# Fitting an antibody to a DUF6594 protein

The starting design is an antibody Fv lying along a helical stretch of its target, a DUF6594 domain-containing protein from Hypocreales.

Target sequence: MDVENGTGREGFPRLARRMAETPDYETFVFRKFDRLSARNLLHLESKLAYLEWQLDKADEQAAASPDNETLRSLRVWEAFEENSKHAGRLEQTRMKIAEDIRETLKEYRKICCIVS

Starting design: VH: DVQLQESGPSLVKPSQTLSLTCSVTGDSITYRYWSWIRKFPGNRLEYMGFVIGYFFIQYNPSLKSRISITRDTSKNQYYLDLNSVTTEDTATYYCANLSKGYWGQGTLVTVSA VL: DIVLTQSPATLSVTPGNSVSLSCRASQSIELYLHWYQQKSHESPRLLIKYASTLMSGIPSRFSGSGSGTDFTLSINSVETEDFGMYFCQQSFDDLGTFGGGTKLEIK

Computed backbone of the complex, before any changes:
């Protein structure tokens, strides 16, 4: 690759364009990884859809609860966090789902940054 | 607005594969929760399985060796395949989105020689 | 497997009277209990979500109560259009289960 010999005048966008237009087999390894990255994003999106469904169910169940602390935990973060520390409370399950969503979104964003 | 409609054969012979299509209008199947449920003679309902997103699929353990749920987002359809059917698989089959309470009208499938 | 047991299997009632239908879970399902009505040759219709939340468009004579393992669907002053099958369904598991149903019929 002409660019790999280190001219300061040819930036990364121009290099990426040249690689995409070259029929070299090693250049096309980049395209294969793009398909694998897309497949991985689809898996993460499916997991996020599942977690969203679980959270929706848990939130709707909590909204139907007669317990005032459960209802307050839907509106106030401090209540949610404190109540989630106690075994047997609905907030514990909801917090676990929220944490799983956060972790999955972190992985999703890592892949989106690599692909862009 | 959202409508679900089952289609497929009304009669299937034993040992064959039962194949049904759910056509969805008014919503995209890509990101929602989509199920198959059946109702036996005698009014017993059985949850068969569901799909969420692109790859999250779960099946009723009693059916897991025989059932497949797939989808085609370009047609906005999802499908049920039930292998090696017997007369005990005679039922009315529904496609549904249980989160929203949307049900198809149901299709009776009879398994007989 | 979470088993939902509905009782009675058949309930005969004169229109205008009130009835209660029972659903009992084999383990706690918290408030993850839903009630469906199914009339002959129709698809199930969701009446109540999460034990007590009445769905939009459902008459106020329907109500639900209970939590954990014991749940009740009540119909105040039964009307002729209310006859049919009633099912409970749990969503505590990813693959929910249905109760065996209660047939509500005219006395």
């Amino acid at each position: 690759m002409d660019v790999e010999n280190g001219t300061g005048r040819e930036g990364f966008p121009r290099l990426a364009r040249r690689m995409a237009e070259t029929p070299d087999y090693e250049t096309f390894v980049f395209r294969k990884f793009d398909r694998l990255s897309a497949r991985n994003l689809l898996h993460l999106e499916s997991k996020l859809a599942y977690l969203e469904w679980q959270l929706d169910k848990a939130d709707e169940q909590a909204a139907a609860s007669p317990d005032n602390e459960t209802l307050r935990s839907l509106r106030v973060w401090e209540a949610f966090e404190e109540n989630s520390k106690h075994a047997g409370r609905l907030e514990q399950t909801r917090m676990k789902i929220a944490e799983d969503i956060r972790e999955t979104l972190k992985e999703y964003r890592k892949i989106c940054c690599i692909v862009s | 607005d959202v409508q679900l409609q089952e289609s497929g054969p009304s009669l299937v012979k034993p040992s064959q594969t039962l194949s049904l299509t759910c056509s969805v209008t008014g919503d995209s199947i890509t990101y929602r929760y989509w199920s198959w449920i059946r109702k036996f003679p005698g009014n017993r309902l059985e949850y068969m399985g569901f799909v969420i997103g692109y790859f999250f699929i779960q099946y009723n353990p009693s059916l897991k060796s025989r059932i497949s749920i797939t989808r085609d987002t370009s047609k906005n359809q999802y499908y049920l395949d039930l292998n090696s059917v017997t007369t005990e698989d005679t039922a009315t089959y529904y496609c549904a989105n249980l989160s929203k309470g949307y049900w198809g009208q149901g299709t009776l499938v009879t398994v007989s020689a | 497997d979470i088993v939902l047991t509905q009782s009675p299997a058949t309930l005969s009632v004169t229109p205008g009277n009130s009835v209660s239908l029972s659903c009992r879970a084999s383990q706690s399902i918290e408030l993850y209990l839903h009630w469906y009505q199914q009339k002959s040759h129709e698809s199930p219709r969701l009446l109540i979500k999460y034990a007590s939340t009445l769905m939009s468009g459902i008459p106020s004579r329907f109500s639900g109560s209970g939590s954990g393992t014991d749940f009740t669907l009540s119909i105040n002053s039964v009307e002729t259009e209310d006859f049919g099958m009633y099912f409970c369904q749990q969503s505590f598991d990813d693959l929910g289960t249905f109760g065996g149903g209660t047939k509500l019929e005219i006395k």

Numbering runs sequentially along each chain. Antibody residues are labelled heavy or light, and all others belong to the target.

Heavy CDR-H2 covers the helix from Leu42 to Trp53, with heavy Tyr33, heavy Phe50 and heavy Ile52 gathered around that tryptophan. Light Asp94 rests against Tyr50 and Trp53 while hydrogen-bonding to Tyr50 and Gln54. Farther along, the light chain meets the polar Lys57, Glu60 and Gln61.

All structures and binding outcomes here are computational estimates, not measurements.

## Round 1

Heavy Tyr31Ile + heavy Phe56Ser + light Ser91Asp is expected to reduce affinity sharply, so the starting design remains the baseline. Originally, heavy Phe56 leans on Tyr50, the light Ser91 backbone hydrogen-bonds to Lys57, and heavy Tyr31 has no steady partner. The variant cannot be placed reliably, leaving the cause unresolved.

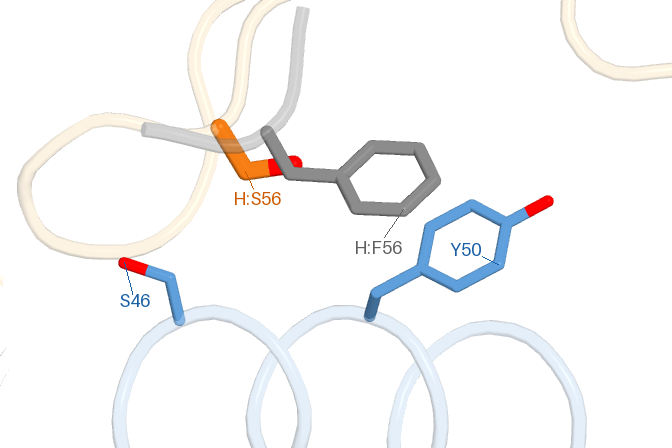
Heavy Phe56Ser near Ser46 and Tyr50, with the old side chain gray, the new one orange and target residues blue. The close-ups each come from a single predicted structure, whose polar contacts are dashed; some don't hold up in repeat predictions, and the text doesn't count them.

## Round 2

Heavy Gln58Lys + light Ser52Arg is expected to enhance affinity and becomes the baseline. The long arginine lies against Ala64, which serine only grazed. Heavy position 58 loses a faint touch on Tyr50, and light Leu31 loses its backbone hydrogen bond to Gln61. The added reach may help, but neither substitution is tested alone.

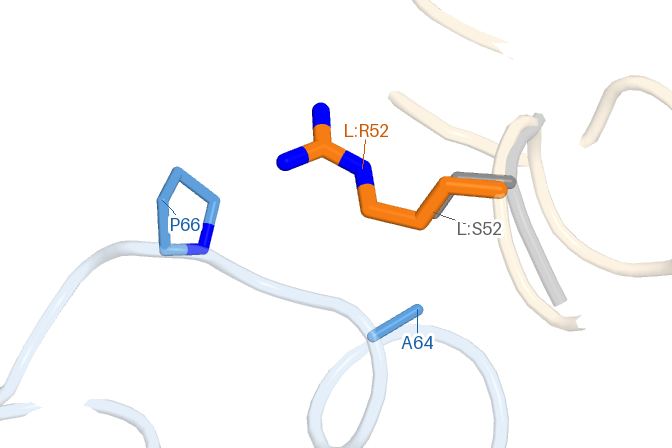
Light Ser52Arg beside Ala64 and Pro66.

## Round 3

Heavy Tyr33Pro + heavy Phe56Val + heavy Ser99Asp is expected to give a stronger binder, and all three carry forward. Proline preserves contact with Trp53, valine touches Ser46 as well as Tyr50, and aspartate gains a hydrogen bond to Trp53, whose ring NH suits an acceptor. Heavy Arg32 also forms a salt bridge with Asp56, and light Leu31 recovers its bond to Gln61. Any of these could contribute.

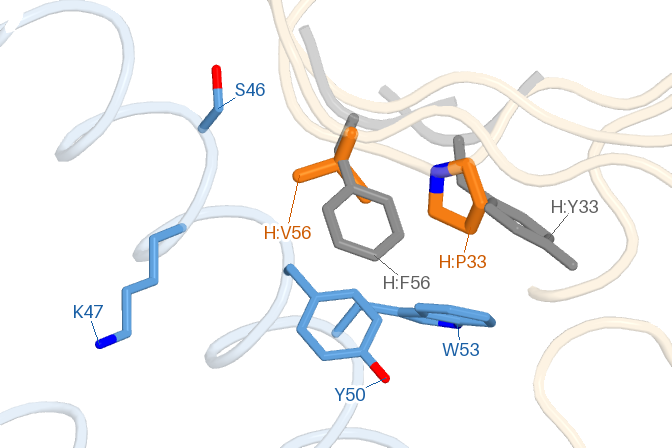
Heavy Phe56Val and heavy Tyr33Pro with Ser46, Tyr50 and Trp53.

## Round 4

Heavy Thr30Ser + heavy Arg32Lys + heavy Tyr54Pro leaves predicted affinity about level, so the baseline stays. Heavy position 30 remains out of contact. Lysine drops the Asp56 salt bridge, while proline gives up close contact with Leu42 and a backbone hydrogen bond to Ser46. A new bond from heavy Tyr31 to Glu45 may compensate.

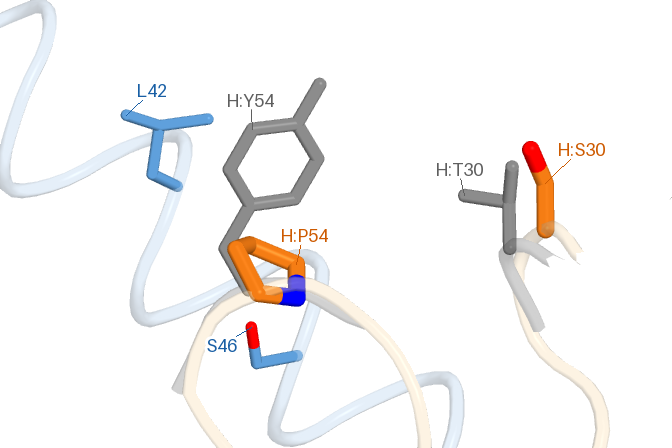
Heavy Tyr54Pro and heavy Thr30Ser, shown with Leu42 and Ser46.

## Round 5

Heavy Tyr54Pro + light Arg52Ser + light Thr53Val is expected to bind much like the baseline and is not kept. Proline reaches Leu42 but again lacks the Ser46 bond, which seems dispensable. Serine withdraws from Ala64 as valine closes on it, possibly an even trade.

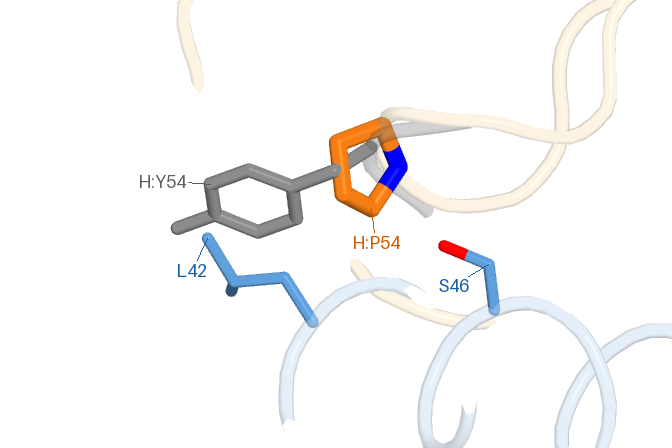
Heavy Tyr54Pro beside Leu42 and Ser46.

## Round 6

With heavy Phe55Asp + light Glu30Met + light Tyr32Gln, expected affinity hardly moves, and the baseline holds. Aspartate exchanges aromatic contact with Leu42 and His43 for hydrogen bonds to His43 and Ser46, so this patch may accept either chemistry. Both new light residues still touch Gln61, though their side chains no longer hydrogen-bond to it. Light Asp94 gains a salt bridge to Lys57.

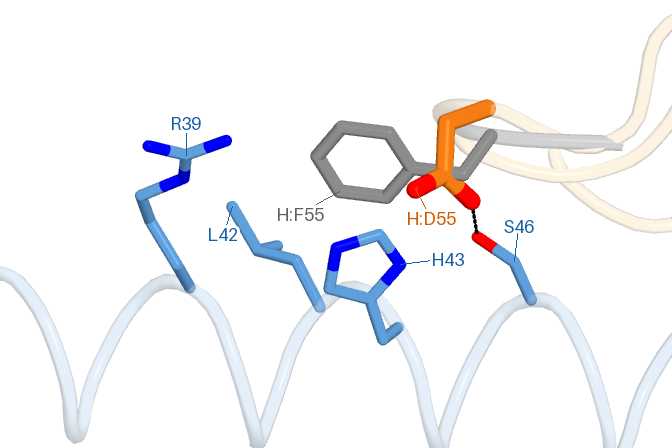
Heavy Phe55Asp among Arg39, Leu42, His43 and Ser46.

## Round 7

Light Leu31Asn + light Tyr50Asp + light Asp94Tyr is expected to be a far weaker binder and is discarded. In the baseline, light Leu31 covers Gln61, Ala64 and Ser65, light Tyr50 bonds to Glu60, and light Asp94 bonds to target Tyr50 and Gln54. Aspartate near Glu60 could be repelled, but without a trustworthy model of the complex this is conjecture.

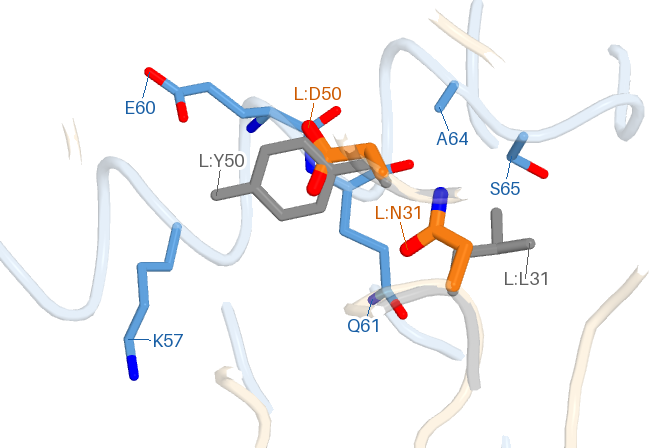
Light Leu31Asn and light Tyr50Asp overlaid on the baseline's pose, near Glu60, Gln61 and Ala64.

## Round 8

Heavy Tyr54Gln + light Tyr50Pro + light Arg52Asn makes little difference to predicted affinity and is set aside. Glutamine keeps the Ser46 backbone bond but leaves Leu42. Proline touches Glu60 and Ala64 without tyrosine's hydrogen bond, while asparagine bonds to the Ala64 backbone. A salt bridge from light Asp94 to Lys57 may help offset the losses.

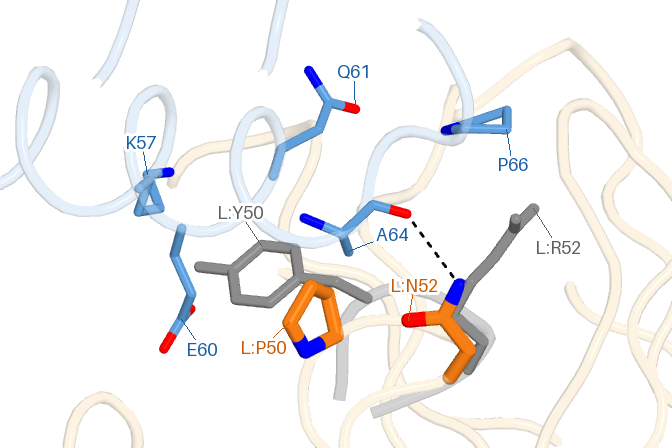
Light Tyr50Pro and light Arg52Asn near Glu60, Ala64 and Pro66.

## Round 9

Heavy Tyr54His + light Leu31Ile is expected to reduce affinity, so neither is kept. Histidine retains Leu42 and loses the Ser46 bond, a loss tolerated earlier. Isoleucine loses Ser65 and the backbone bond to Gln61, and neighbouring light residues loosen on Gln61 and Ala64. Branching closer to the backbone may fit this spot poorly.

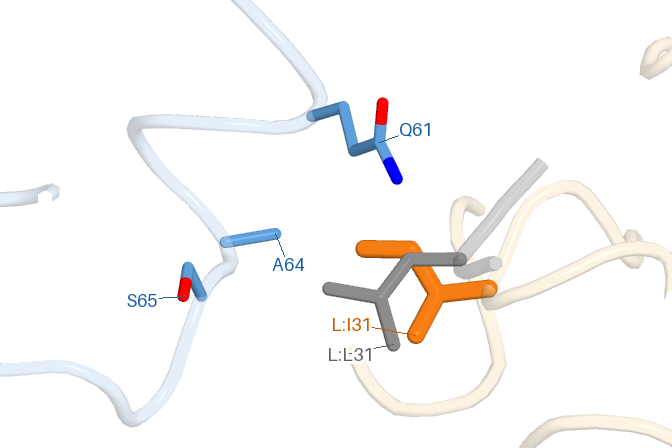
Light Leu31Ile beside Gln61, Ala64 and Ser65.

## Round 10

Heavy Arg32Lys + light Phe92Lys is expected to leave affinity essentially unchanged, and the baseline stands. The Asp56 salt bridge disappears again, suggesting it matters little. Light position 92, previously out of contact, only brushes Lys57.

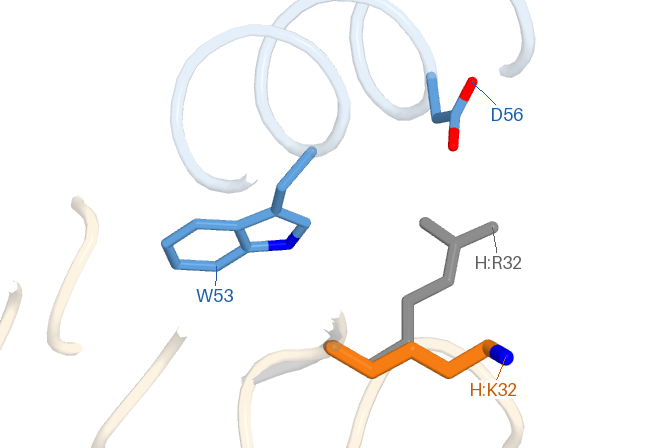
Heavy Arg32Lys near Trp53 and Asp56.

## Round 11

Heavy Arg32Tyr + heavy Ile52Trp + light Lys49His is expected to reduce affinity greatly and is rejected. Tyrosine touches Trp53 and replaces the Asp56 salt bridge with a hydrogen bond. Tryptophan loses isoleucine's contact with target Tyr50, and histidine forfeits the Glu60 salt bridge. Backbone bonds to Ser46 and Gln61 also vanish, perhaps because the bulky tryptophan displaces the helix.

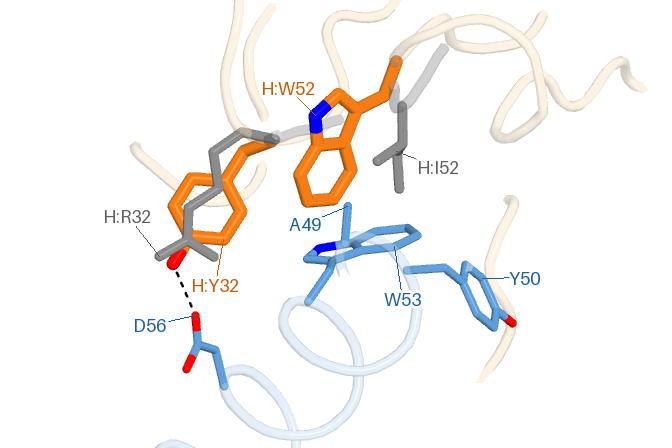
Heavy Ile52Trp and heavy Arg32Tyr with Ala49, Tyr50, Trp53 and Asp56.

## Round 12

Heavy Arg32Tyr + heavy Phe55Tyr roughly matches the baseline in predicted affinity and does not replace it. Heavy Tyr55 preserves phenylalanine's contacts and also leans on Ser46, while heavy Tyr32 again bonds to Asp56. Its tolerance here points toward the other two substitutions as the trouble in round 11.

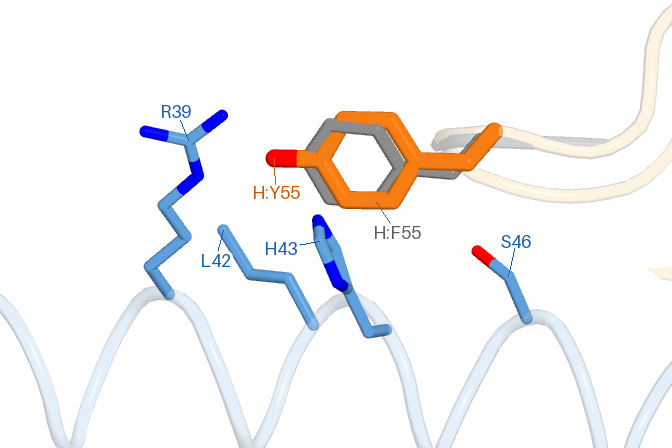
Heavy Phe55Tyr among Arg39, Leu42, His43 and Ser46.

## Round 13

Heavy Pro33Ala + heavy Asp99Glu + light Asp94Tyr is expected to make a much weaker binder and is dropped. Both heavy positions still engage Trp53. Light Tyr94, however, only skims Tyr50 and Trp53 and lacks both of aspartate's hydrogen bonds, making it a plausible cause. Heavy-chain links to His43, Ser46 and Asp56 are also lost.

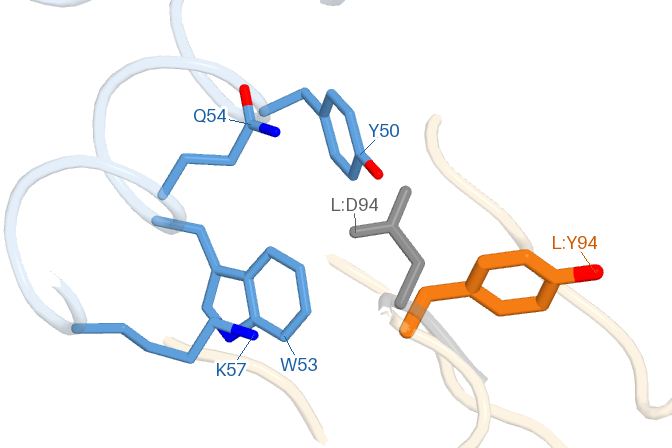
Light Asp94Tyr facing Tyr50, Trp53, Gln54 and Lys57.

## Round 14

Heavy Tyr31Ile + light Asp94Trp lowers expected affinity, leaving the baseline in place. Isoleucine loses faint contacts with Glu45 and Ala49. Tryptophan touches Trp53 but bonds to neither Tyr50 nor Gln54, again suggesting that a compact carboxylate suits this site better than a large ring.

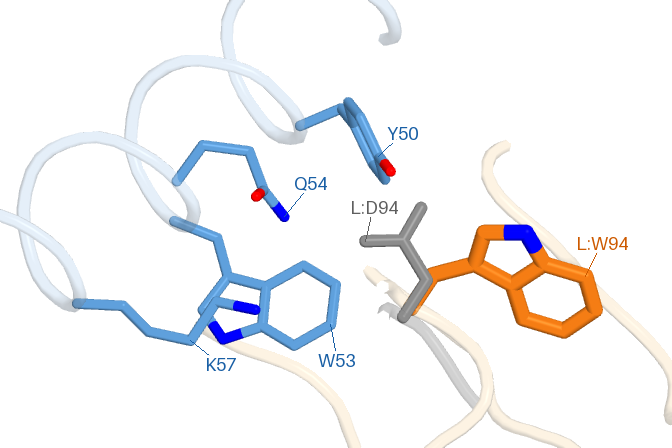
Light Asp94Trp facing Tyr50, Trp53, Gln54 and Lys57.

## Round 15

Heavy Ile52Leu + heavy Gly53Ala + light Gly96Ala is expected to enhance affinity and becomes the baseline. Leucine keeps Ala49, Tyr50 and Trp53, and heavy Ala53 settles against Ser46, which glycine scarcely reached. Light Ala96 has no steady target partner, and the Asp56 salt bridge lapses. Closer packing or stiffer loops from replacing glycines could explain the gain.

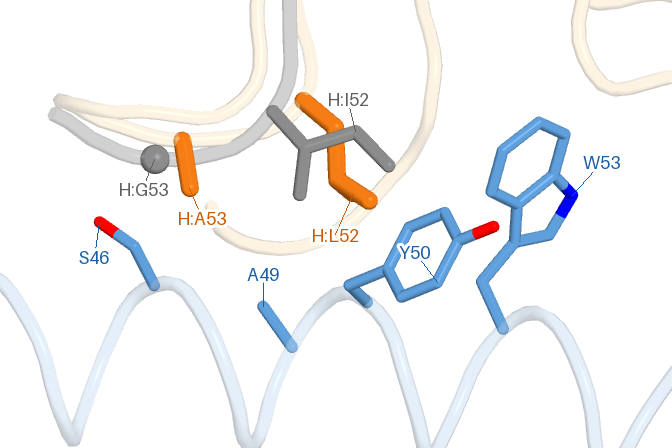
Heavy Ile52Leu and heavy Gly53Ala with Ser46, Ala49, Tyr50 and Trp53.

## Round 16

Heavy Pro33Phe + light Tyr50Asn + light Asp93Val is expected to be a weaker binder and is not adopted. Phenylalanine touches Trp53, but heavy Phe50 and heavy Leu52 lose it, suggesting a rearranged cluster. Asparagine keeps Gln61 and loses Glu60, while light position 93 still grazes Lys57. Light Asp94 also loses its Gln54 bond.

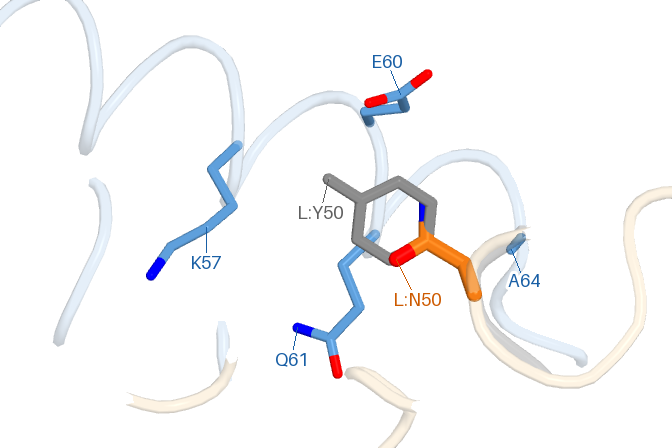
Light Tyr50Asn near Lys57, Glu60, Gln61 and Ala64.

## Round 17

Heavy Tyr54Ala + light Thr53Val + light Asp93Glu is expected to bind about as well as the baseline, which stays. Alanine gives up Leu42, valine gains closer contact with Ala64, and glutamate remains at the fringe of Lys57. These edge changes may cancel or simply matter little.

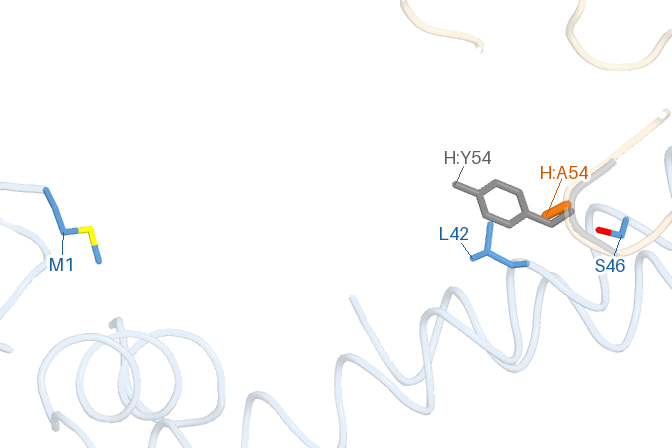
Heavy Tyr54Ala with Met1, Leu42 and Ser46.

## What this target wants

The best design combines the substitutions of rounds 2, 3 and 15. It is expected to be a far stronger binder than the start, with moderate confidence in its modelled interface.

Final design: VH: DVQLQESGPSLVKPSQTLSLTCSVTGDSITYRPWSWIRKFPGNRLEYMGFVLAYFVIKYNPSLKSRISITRDTSKNQYYLDLNSVTTEDTATYYCANLDKGYWGQGTLVTVSA VL: DIVLTQSPATLSVTPGNSVSLSCRASQSIELYLHWYQQKSHESPRLLIKYARTLMSGIPSRFSGSGSGTDFTLSINSVETEDFGMYFCQQSFDDLATFGGGTKLEIK

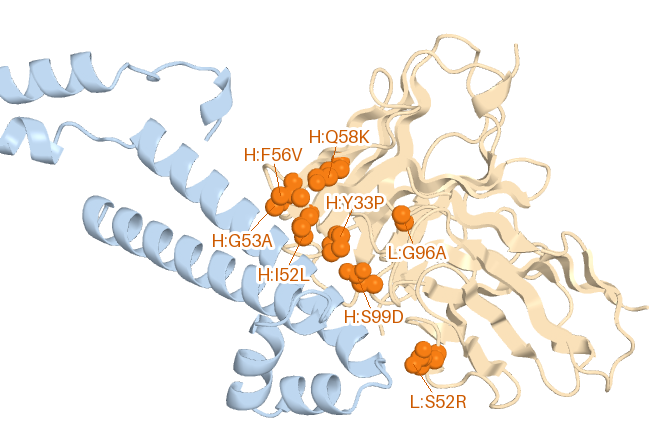
The final complex, with the target pale blue, the antibody pale orange and changed side chains as orange spheres.

Because substitutions always come in groups, individual preferences are inferences. The predictions favor a snug hydrophobic cluster around Trp53, made of heavy Pro33, heavy Phe50 and heavy Leu52, with heavy Asp99 accepting a hydrogen bond. Small nonpolar heavy Ala53 and heavy Val56 fit beside Ser46, which bonds to the heavy Phe55 backbone.

On the light chain, they favor aspartate at 94 for target Tyr50 and Gln54, leucine at 31 for Gln61, Ala64 and Ser65, and a positive lysine at 49 opposite Glu60. Heavy positions 32, 54 and 55 appear more forgiving.

The predictions argue most consistently against large aromatics at light 94. They also suggest caution with tryptophan at heavy 52, phenylalanine at heavy 33, isoleucine at light 31 and short polar side chains at light 50.